At the edge of the binding site, in a loop beside a helical, largely hydrophobic surface, sat an aspartate. It belonged to our target, the phospholipid transport system transporter-binding protein from Xanthomonadales, and facing it was a nanobody.

The target sequence: MSEVGTRIERVDAGRVRLGGRLGFHEAAAMAGRWRDFAADGGEIELDISGLQQVDSATLAVLLDWAARLRRAGGRLRLRGVPAGLVALAHLSDTEGLLGLEPSRGA

The starting nanobody: EVQLVESGGRLVRTGGSLRLSCAASGFTISNFGMGWFRQAPGKEREVVAAINRRNNKPWHADSVKGRFTISRDNAKNTVYLQMNSLKPEDTAVYYCAAMVYNSRTGVIPLYWGQGTQVTVSS

Predicted complex (target, then binder):
Amino acid sequence: MSEVGTRIERVDAGRVRLGGRLGFHEAAAMAGRWRDFAADGGEIELDISGLQQVDSATLAVLLDWAARLRRAGGRLRLRGVPAGLVALAHLSDTEGLLGLEPSRGA
Amino acid sequence: EVQLVESGGRLVRTGGSLRLSCAASGFTISNFGMGWFRQAPGKEREVVAAINRRNNKPWHADSVKGRFTISRDNAKNTVYLQMNSLKPEDTAVYYCAAMVYNSRTGVIPLYWGQGTQVTVSS
Repeated sequence: MSEVGTRIERVDAGRVRLGGRLGFHEAAAMAGRWRDFAADGGEIELDISGLQQVDSATLAVLLDWAARLRRAGGRLRLRGVPAGLVALAHLSDTEGLLGLEPSRGA
Repeated sequence: EVQLVESGGRLVRTGGSLRLSCAASGFTISNFGMGWFRQAPGKEREVVAAINRRNNKPWHADSVKGRFTISRDNAKNTVYLQMNSLKPEDTAVYYCAAMVYNSRTGVIPLYWGQGTQVTVSS
């Protein structure tokens, strides 16, 4: 026991919460899950405050989801973003793609 | 072949200063975001500082803000970490990293150096 995968909880239409881990071991299984969100259309608010660890695989999945949702006519909005992920987004110049702007002003 | 080689890690006393260097070969650092990570014994690797590709904007973790400064010299293909006011909790292996997002493929290449040990004694 001790392994924790990615938990997905639909809070309501348009709001989803993630928990557990979304790293190298989970990324492939989770990459296709954007279609679950796209079926609702429009904007999806994704709360990631419950993720225990974030890394470059986490970033890659989120970027892929954001891009695919946008292409399908929707949009991904992130909530509860850990500082570590903000740093990785800065390192890769992807803050704008995830809607992560400086703490003040744009 | 992509390589990142860190240097400059050593034993220093609390309150001391140290400058780490990371020389890159096989790629041009101006095309990448460059960063410093560290891993202390028994802890997970954490980002310490980053400088992005698009506009050379530095970012520093709160734990080192005001004490550490990331910079890069594109002409020397080298990134630096100036560490001042060192504390025992800064003891770690420090890794240089290069990262870029390829929006065409969705791939995020991430390259690591071998690490350089910094030890801060009380």

Both the structures and the verdicts came from computer prediction, not from measurements at the bench. Numbering ran sequentially along each chain, with no antibody scheme. Each round tested a nanobody substitution against the template, meaning the best design so far, and only improvements were carried forward.

## Round 1: Met99

We began in CDR3 with methionine 99 to histidine. The methionine lay against the target's Ser56, Leu91 and Ser92. Predicted affinity decreased. Histidine retained only Leu91, although the nanobody's Trp59 picked up target Ala83. A flexible, nonpolar chain probably fitted here better than a polar ring.

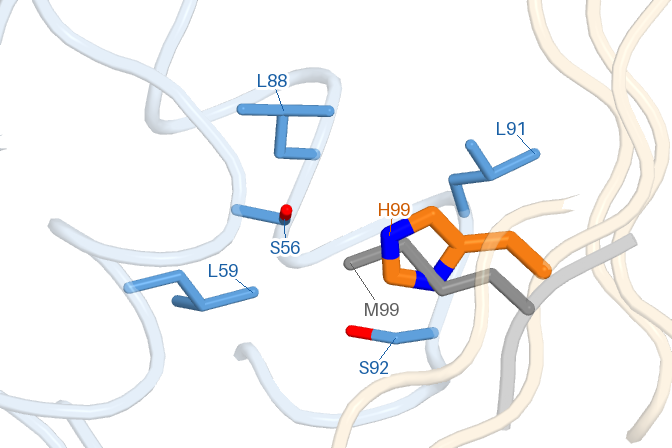
Methionine 99 (gray) to histidine (orange), with target residues in blue, including Ser56, Leu91 and Ser92. In every panel, a dashed line is a polar contact in that particular model; some don't hold up in repeat predictions, and the text doesn't count them.

## Round 2: Gly33

Next came glycine 33 to arginine, in CDR1, where the glycine just grazed target Leu91. This was predicted to diminish binding sharply. No reliable pose emerged, perhaps because a long, charged side chain had no room.

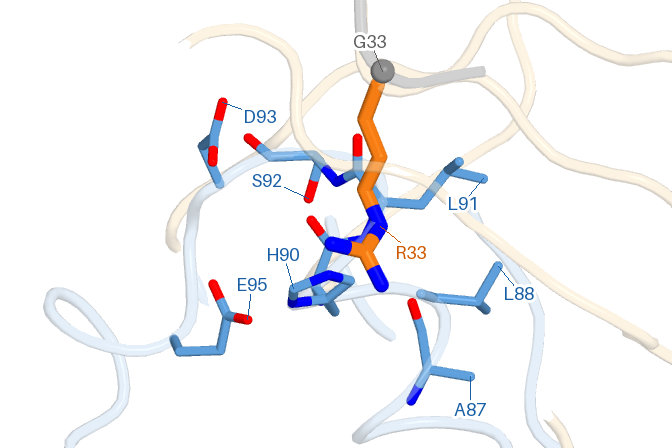
Glycine 33 to arginine, overlaid on the template's pose near target His90, Leu91 and Ser92.

## Round 3: Asn52

In CDR2, asparagine 52 to arginine replaced a residue that touched target His90 and hydrogen-bonded to Asp93, our opening aspartate. The substitution was predicted to be strongly deleterious. The complex could not be modelled with confidence; arginine was plausibly too long for the site.

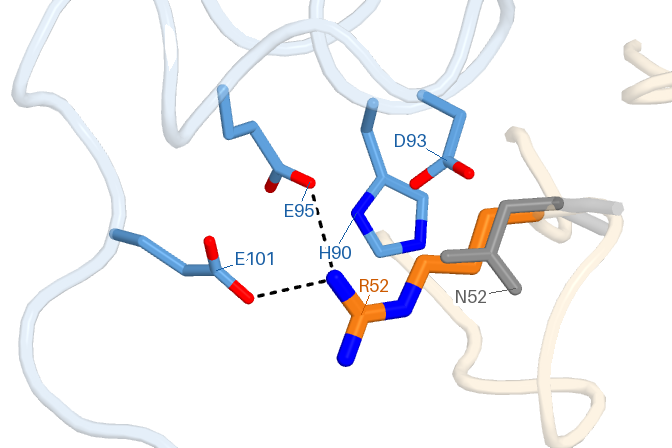
Asparagine 52 to arginine, with target His90, Asp93, Glu95 and Glu101.

## Round 4: Tyr101

Tyrosine 101 to glutamate removed a CDR3 ring that rested on the target's Leu63, Thr94 and Leu97. Predicted affinity fell steeply, and the nanobody's placement became uncertain. Burying a charge among leucines was the likely cost.

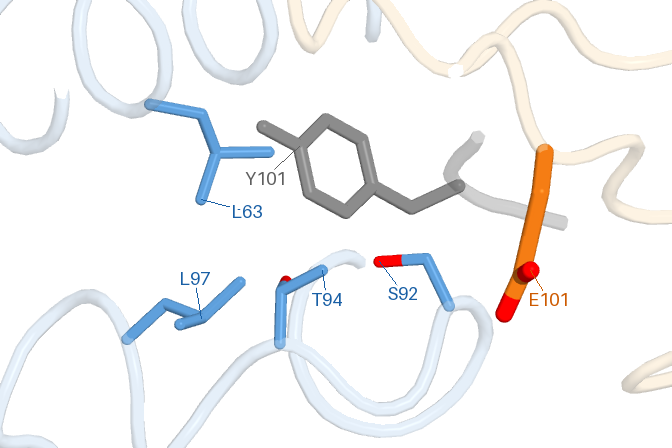
Tyrosine 101 to glutamate, overlaid on the template's pose beside target Leu63, Thr94 and Leu97.

## Round 5: Gly33

Glycine 33 to leucine revisited the residue that brushed target Leu91. The result was a large decrease in predicted affinity, with no dependable pose. Since charged and nonpolar replacements fared alike, size seemed the problem.

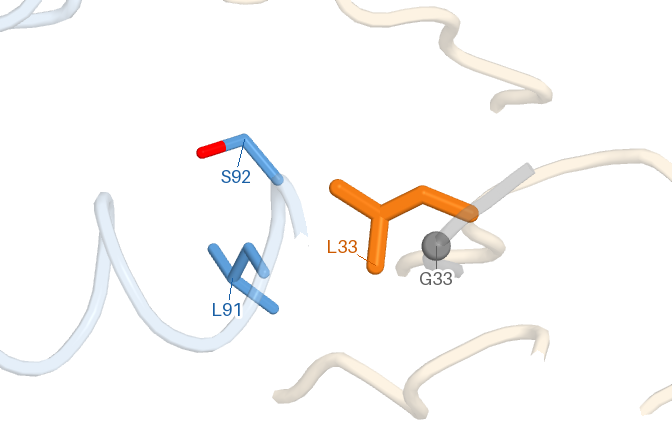
Glycine 33 to leucine, near target Leu91 and Ser92.

## Round 6: Arg54

Arginine 54 to asparagine altered a CDR2 residue with a backbone hydrogen bond to target Asp93. It was predicted to boost binding, and Asn54 joined the template. The bond survived, and the asparagine also nestled against Asp93, suggesting that a compact amide fitted more snugly.

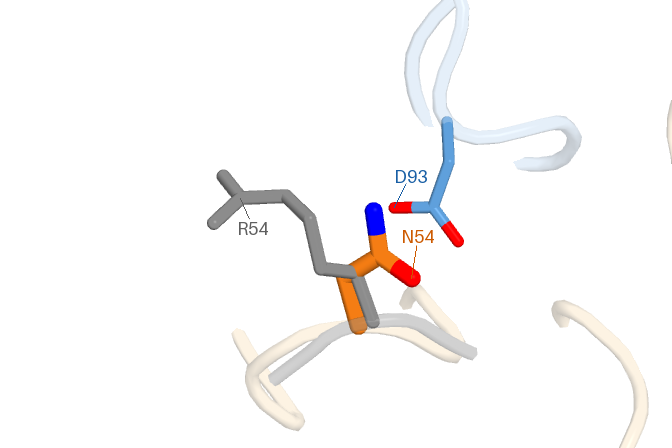
Arginine 54 to asparagine, beside target Asp93.

## Round 7: Leu110

Back in CDR3 came leucine 110 to glutamate. The leucine had hardly reached target Ser56. Predicted affinity increased, and the template took on Glu110. Its carboxylate could accept a hydrogen bond, and one formed with Ser56, apparently outweighing a lost contact between nanobody Met99 and target Ser92.

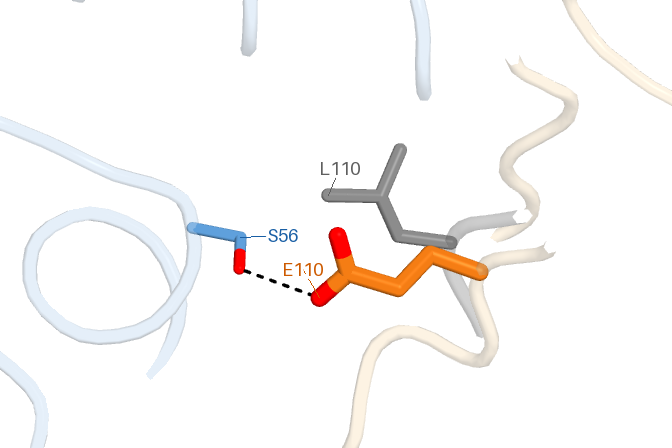
Leucine 110 to glutamate, beside target Ser56.

## Round 8: Lys57

Lysine 57 to leucine changed a CDR2 residue that leaned on target His90 and made a backbone hydrogen bond to it. This was predicted to be neutral, so lysine stayed. Leucine preserved both interactions, implying that the positive charge was dispensable.

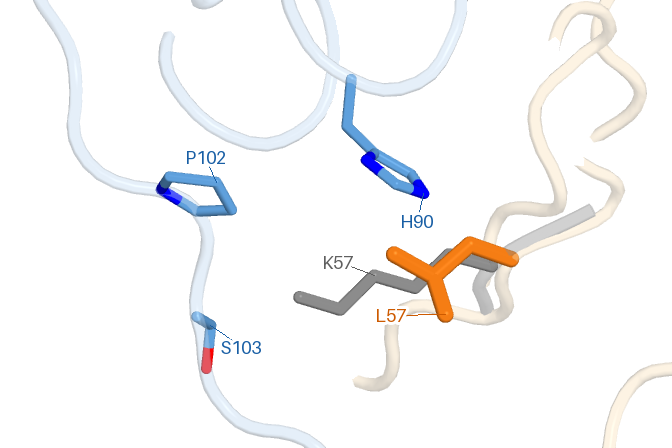
Lysine 57 to leucine, with target His90, Pro102 and Ser103.

## Round 9: Pro58

Next door was proline 58 to leucine, at a position that only skimmed target His90. The change was predicted to diminish binding. Leucine skimmed His90 too, but nanobody Asn52 let go of target Asp93, and nanobody Arg53 lost its backbone hydrogen bond there. Proline's rigidity may have held CDR2 in shape.

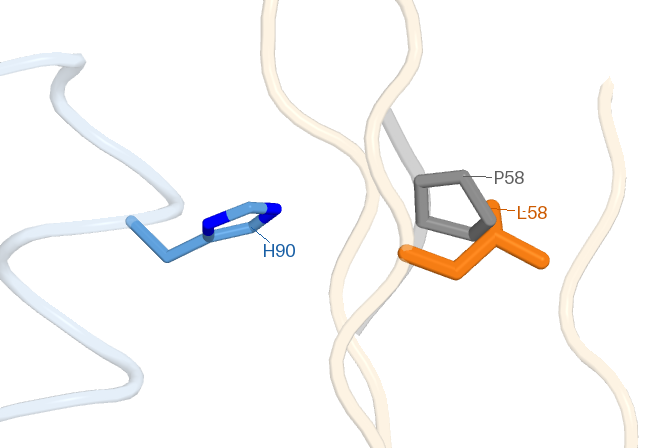
Proline 58 to leucine, near target His90.

## Round 10: Tyr101

Tyrosine 101 to leucine exchanged the ring spanning target Leu63, Thr94 and Leu97 for a smaller hydrophobic group. Predicted affinity decreased. Leucine reached only Thr94, and nanobody Ile108 lost target Ala60. Taken with the glutamate result, this suggested that the patch needed breadth as well as nonpolar character.

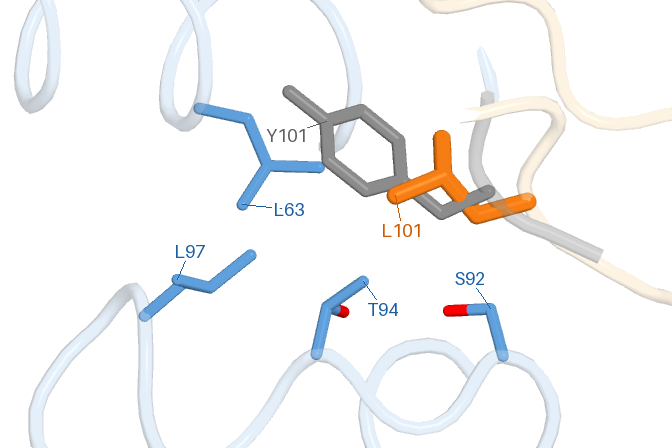
Tyrosine 101 to leucine, with target Leu63, Thr94 and Leu97.

## Round 11: Asn52

Asparagine 52 to glutamine lengthened the amide that met target His90 and Asp93. It was predicted to be deleterious. Glutamine hydrogen-bonded to the target's His90 and Glu95 but abandoned Asp93, and the nanobody's Arg53 and Asn54 lost their backbone bonds to that aspartate. As with arginine, extra length seemed to spoil the fit.

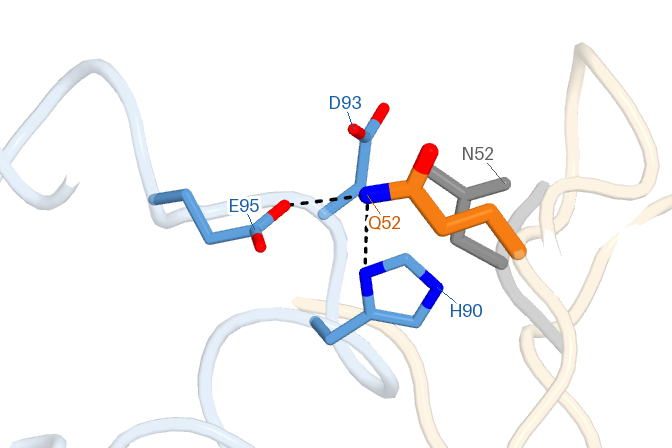
Asparagine 52 to glutamine, with target His90, Asp93 and Glu95.

## Round 12: Gly106

Glycine 106 to aspartate added a side chain where CDR3 lightly met target Ala60. Predicted affinity went down. The aspartate found no consistent partner, nanobody Glu44 lost target Gln53, and the salt bridge from nanobody Arg53 to target Asp93 disappeared. Those distant losses had no obvious local explanation.

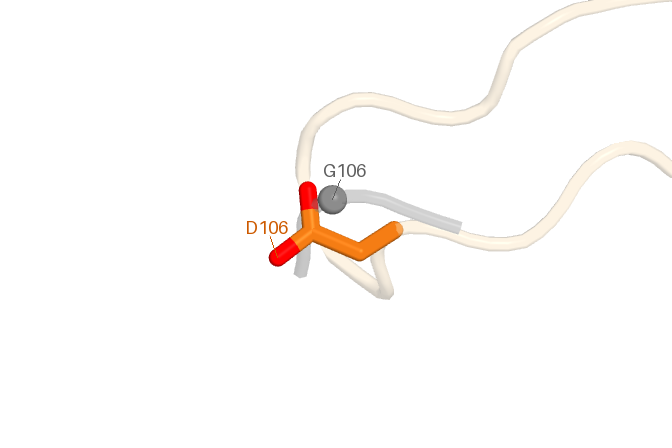
Glycine 106 to aspartate, with no target residue close enough to draw.

## Round 13: Ala50

Alanine 50 to serine put a hydroxyl on a CDR2 methyl group that sat against target Leu91. This was predicted to diminish binding. Serine kept Leu91 and hydrogen-bonded to target His90, but the nanobody's Asn52 and Lys57 lost their packing against target Asp93 and His90, respectively. The new bond apparently came at its neighbors' expense.

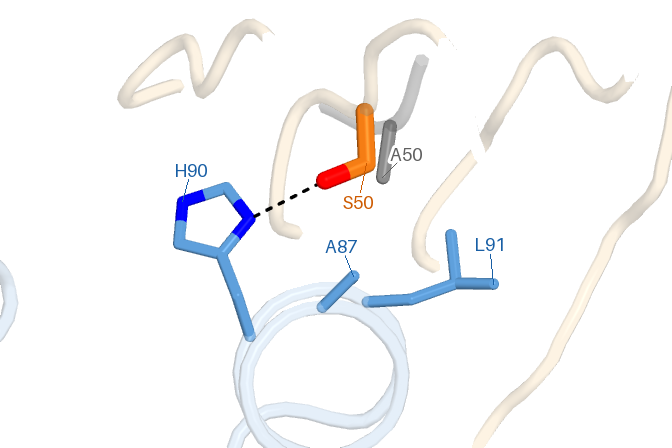
Alanine 50 to serine, with target Ala87, His90 and Leu91.

## Round 14: Pro58

Proline 58 to methionine returned to the glancing contact with target His90. Predicted affinity decreased greatly. That contact persisted, but the same links to target Asp93 vanished as with leucine, again pointing to loop shape. The contacts did not explain why methionine cost more.

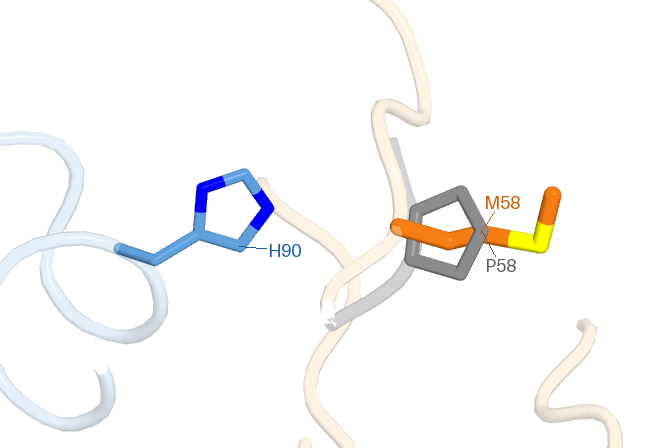
Proline 58 to methionine, near target His90.

## Round 15: Lys57

Lysine 57 to asparagine shortened the residue that lay along target His90 and shared a backbone bond with it. The substitution was predicted to be deleterious. Both interactions remained, and nanobody Ile108 gained target Ser56, yet target Asp93 lost its packing with nanobody Asn52 and its backbone bond with Arg53. Because leucine had been tolerated, a stretch of hydrocarbon here may have steadied the loop.

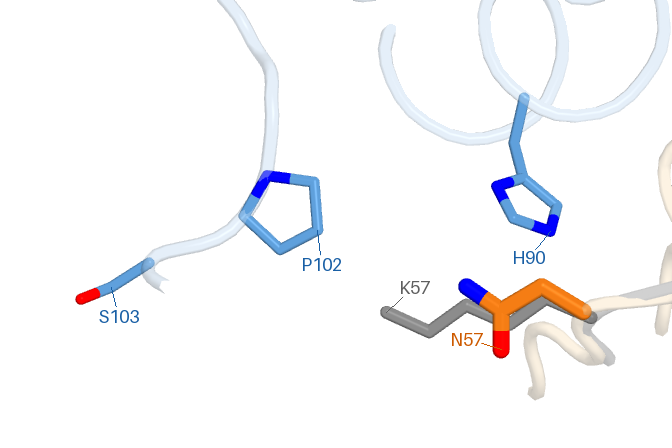
Lysine 57 to asparagine, with target His90, Pro102 and Ser103.

## Round 16: Pro109

Proline 109 to threonine involved a CDR3 residue with no persistent target contact. It was predicted to be beneficial and entered the template. Threonine had no steady partner either, but nanobody Met99 regained target Ser92, so the effect may have come indirectly through the loop's backbone.

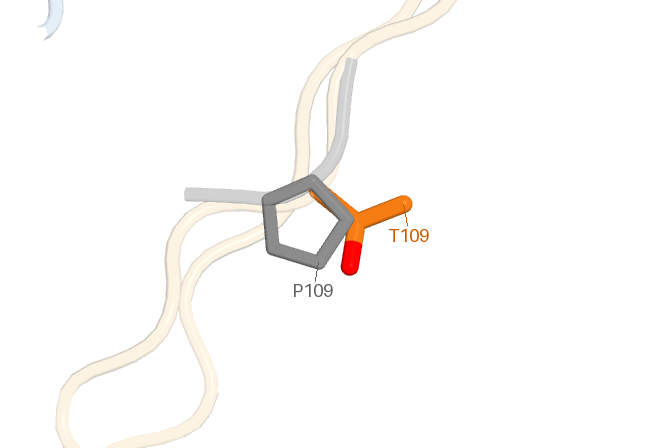
Proline 109 to threonine, with no target residue close enough to draw.

## What the target wanted

The best design combined arginine 54 to asparagine, leucine 110 to glutamate and proline 109 to threonine. Its interface was modelled with confidence, and its predicted binding was far better than the starting nanobody's.

Its sequence: EVQLVESGGRLVRTGGSLRLSCAASGFTISNFGMGWFRQAPGKEREVVAAINRNNNKPWHADSVKGRFTISRDNAKNTVYLQMNSLKPEDTAVYYCAAMVYNSRTGVITEYWGQGTQVTVSS

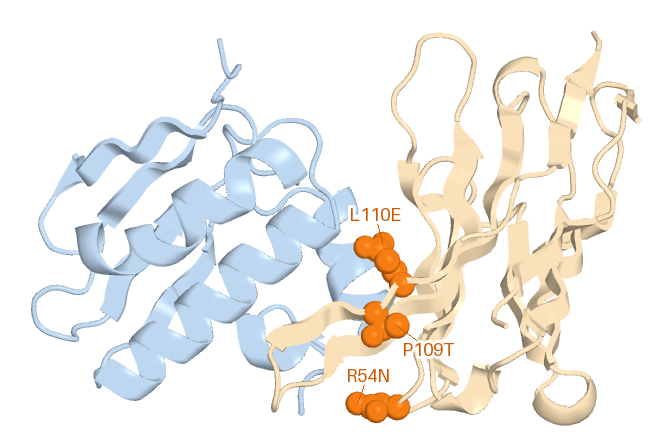
The final complex, with the target pale blue, the nanobody pale orange and the substituted side chains as orange spheres.

The predictions favored a CDR2 shaped around target Asp93, with short amides at 52 and 54, Arg53 supplying a salt bridge, and proline at 58. Beside target His90, binder position 57 suited a chain rich in hydrocarbon, whether lysine or leucine. Around target Leu91, they favored the binder's small Gly33 and Ala50 and flexible Met99, while the target's Leu63 and Leu97 suited the broad ring of binder Tyr101. The binder's Phe37, Val47, Trp59 and Ile108 also covered the helical surface, though they were never varied. Elsewhere in CDR3, the preferences were glycine at 106, threonine at 109 and a hydrogen-bond acceptor at 110 for target Ser56.

The predictions argued against bulk at binder position 33, extra length at 52, polar replacements at 50, 57 and 99, and a smaller or charged residue at 101. Above all, they disfavored loosening the hold on target Asp93, even in exchange for new hydrogen bonds nearby.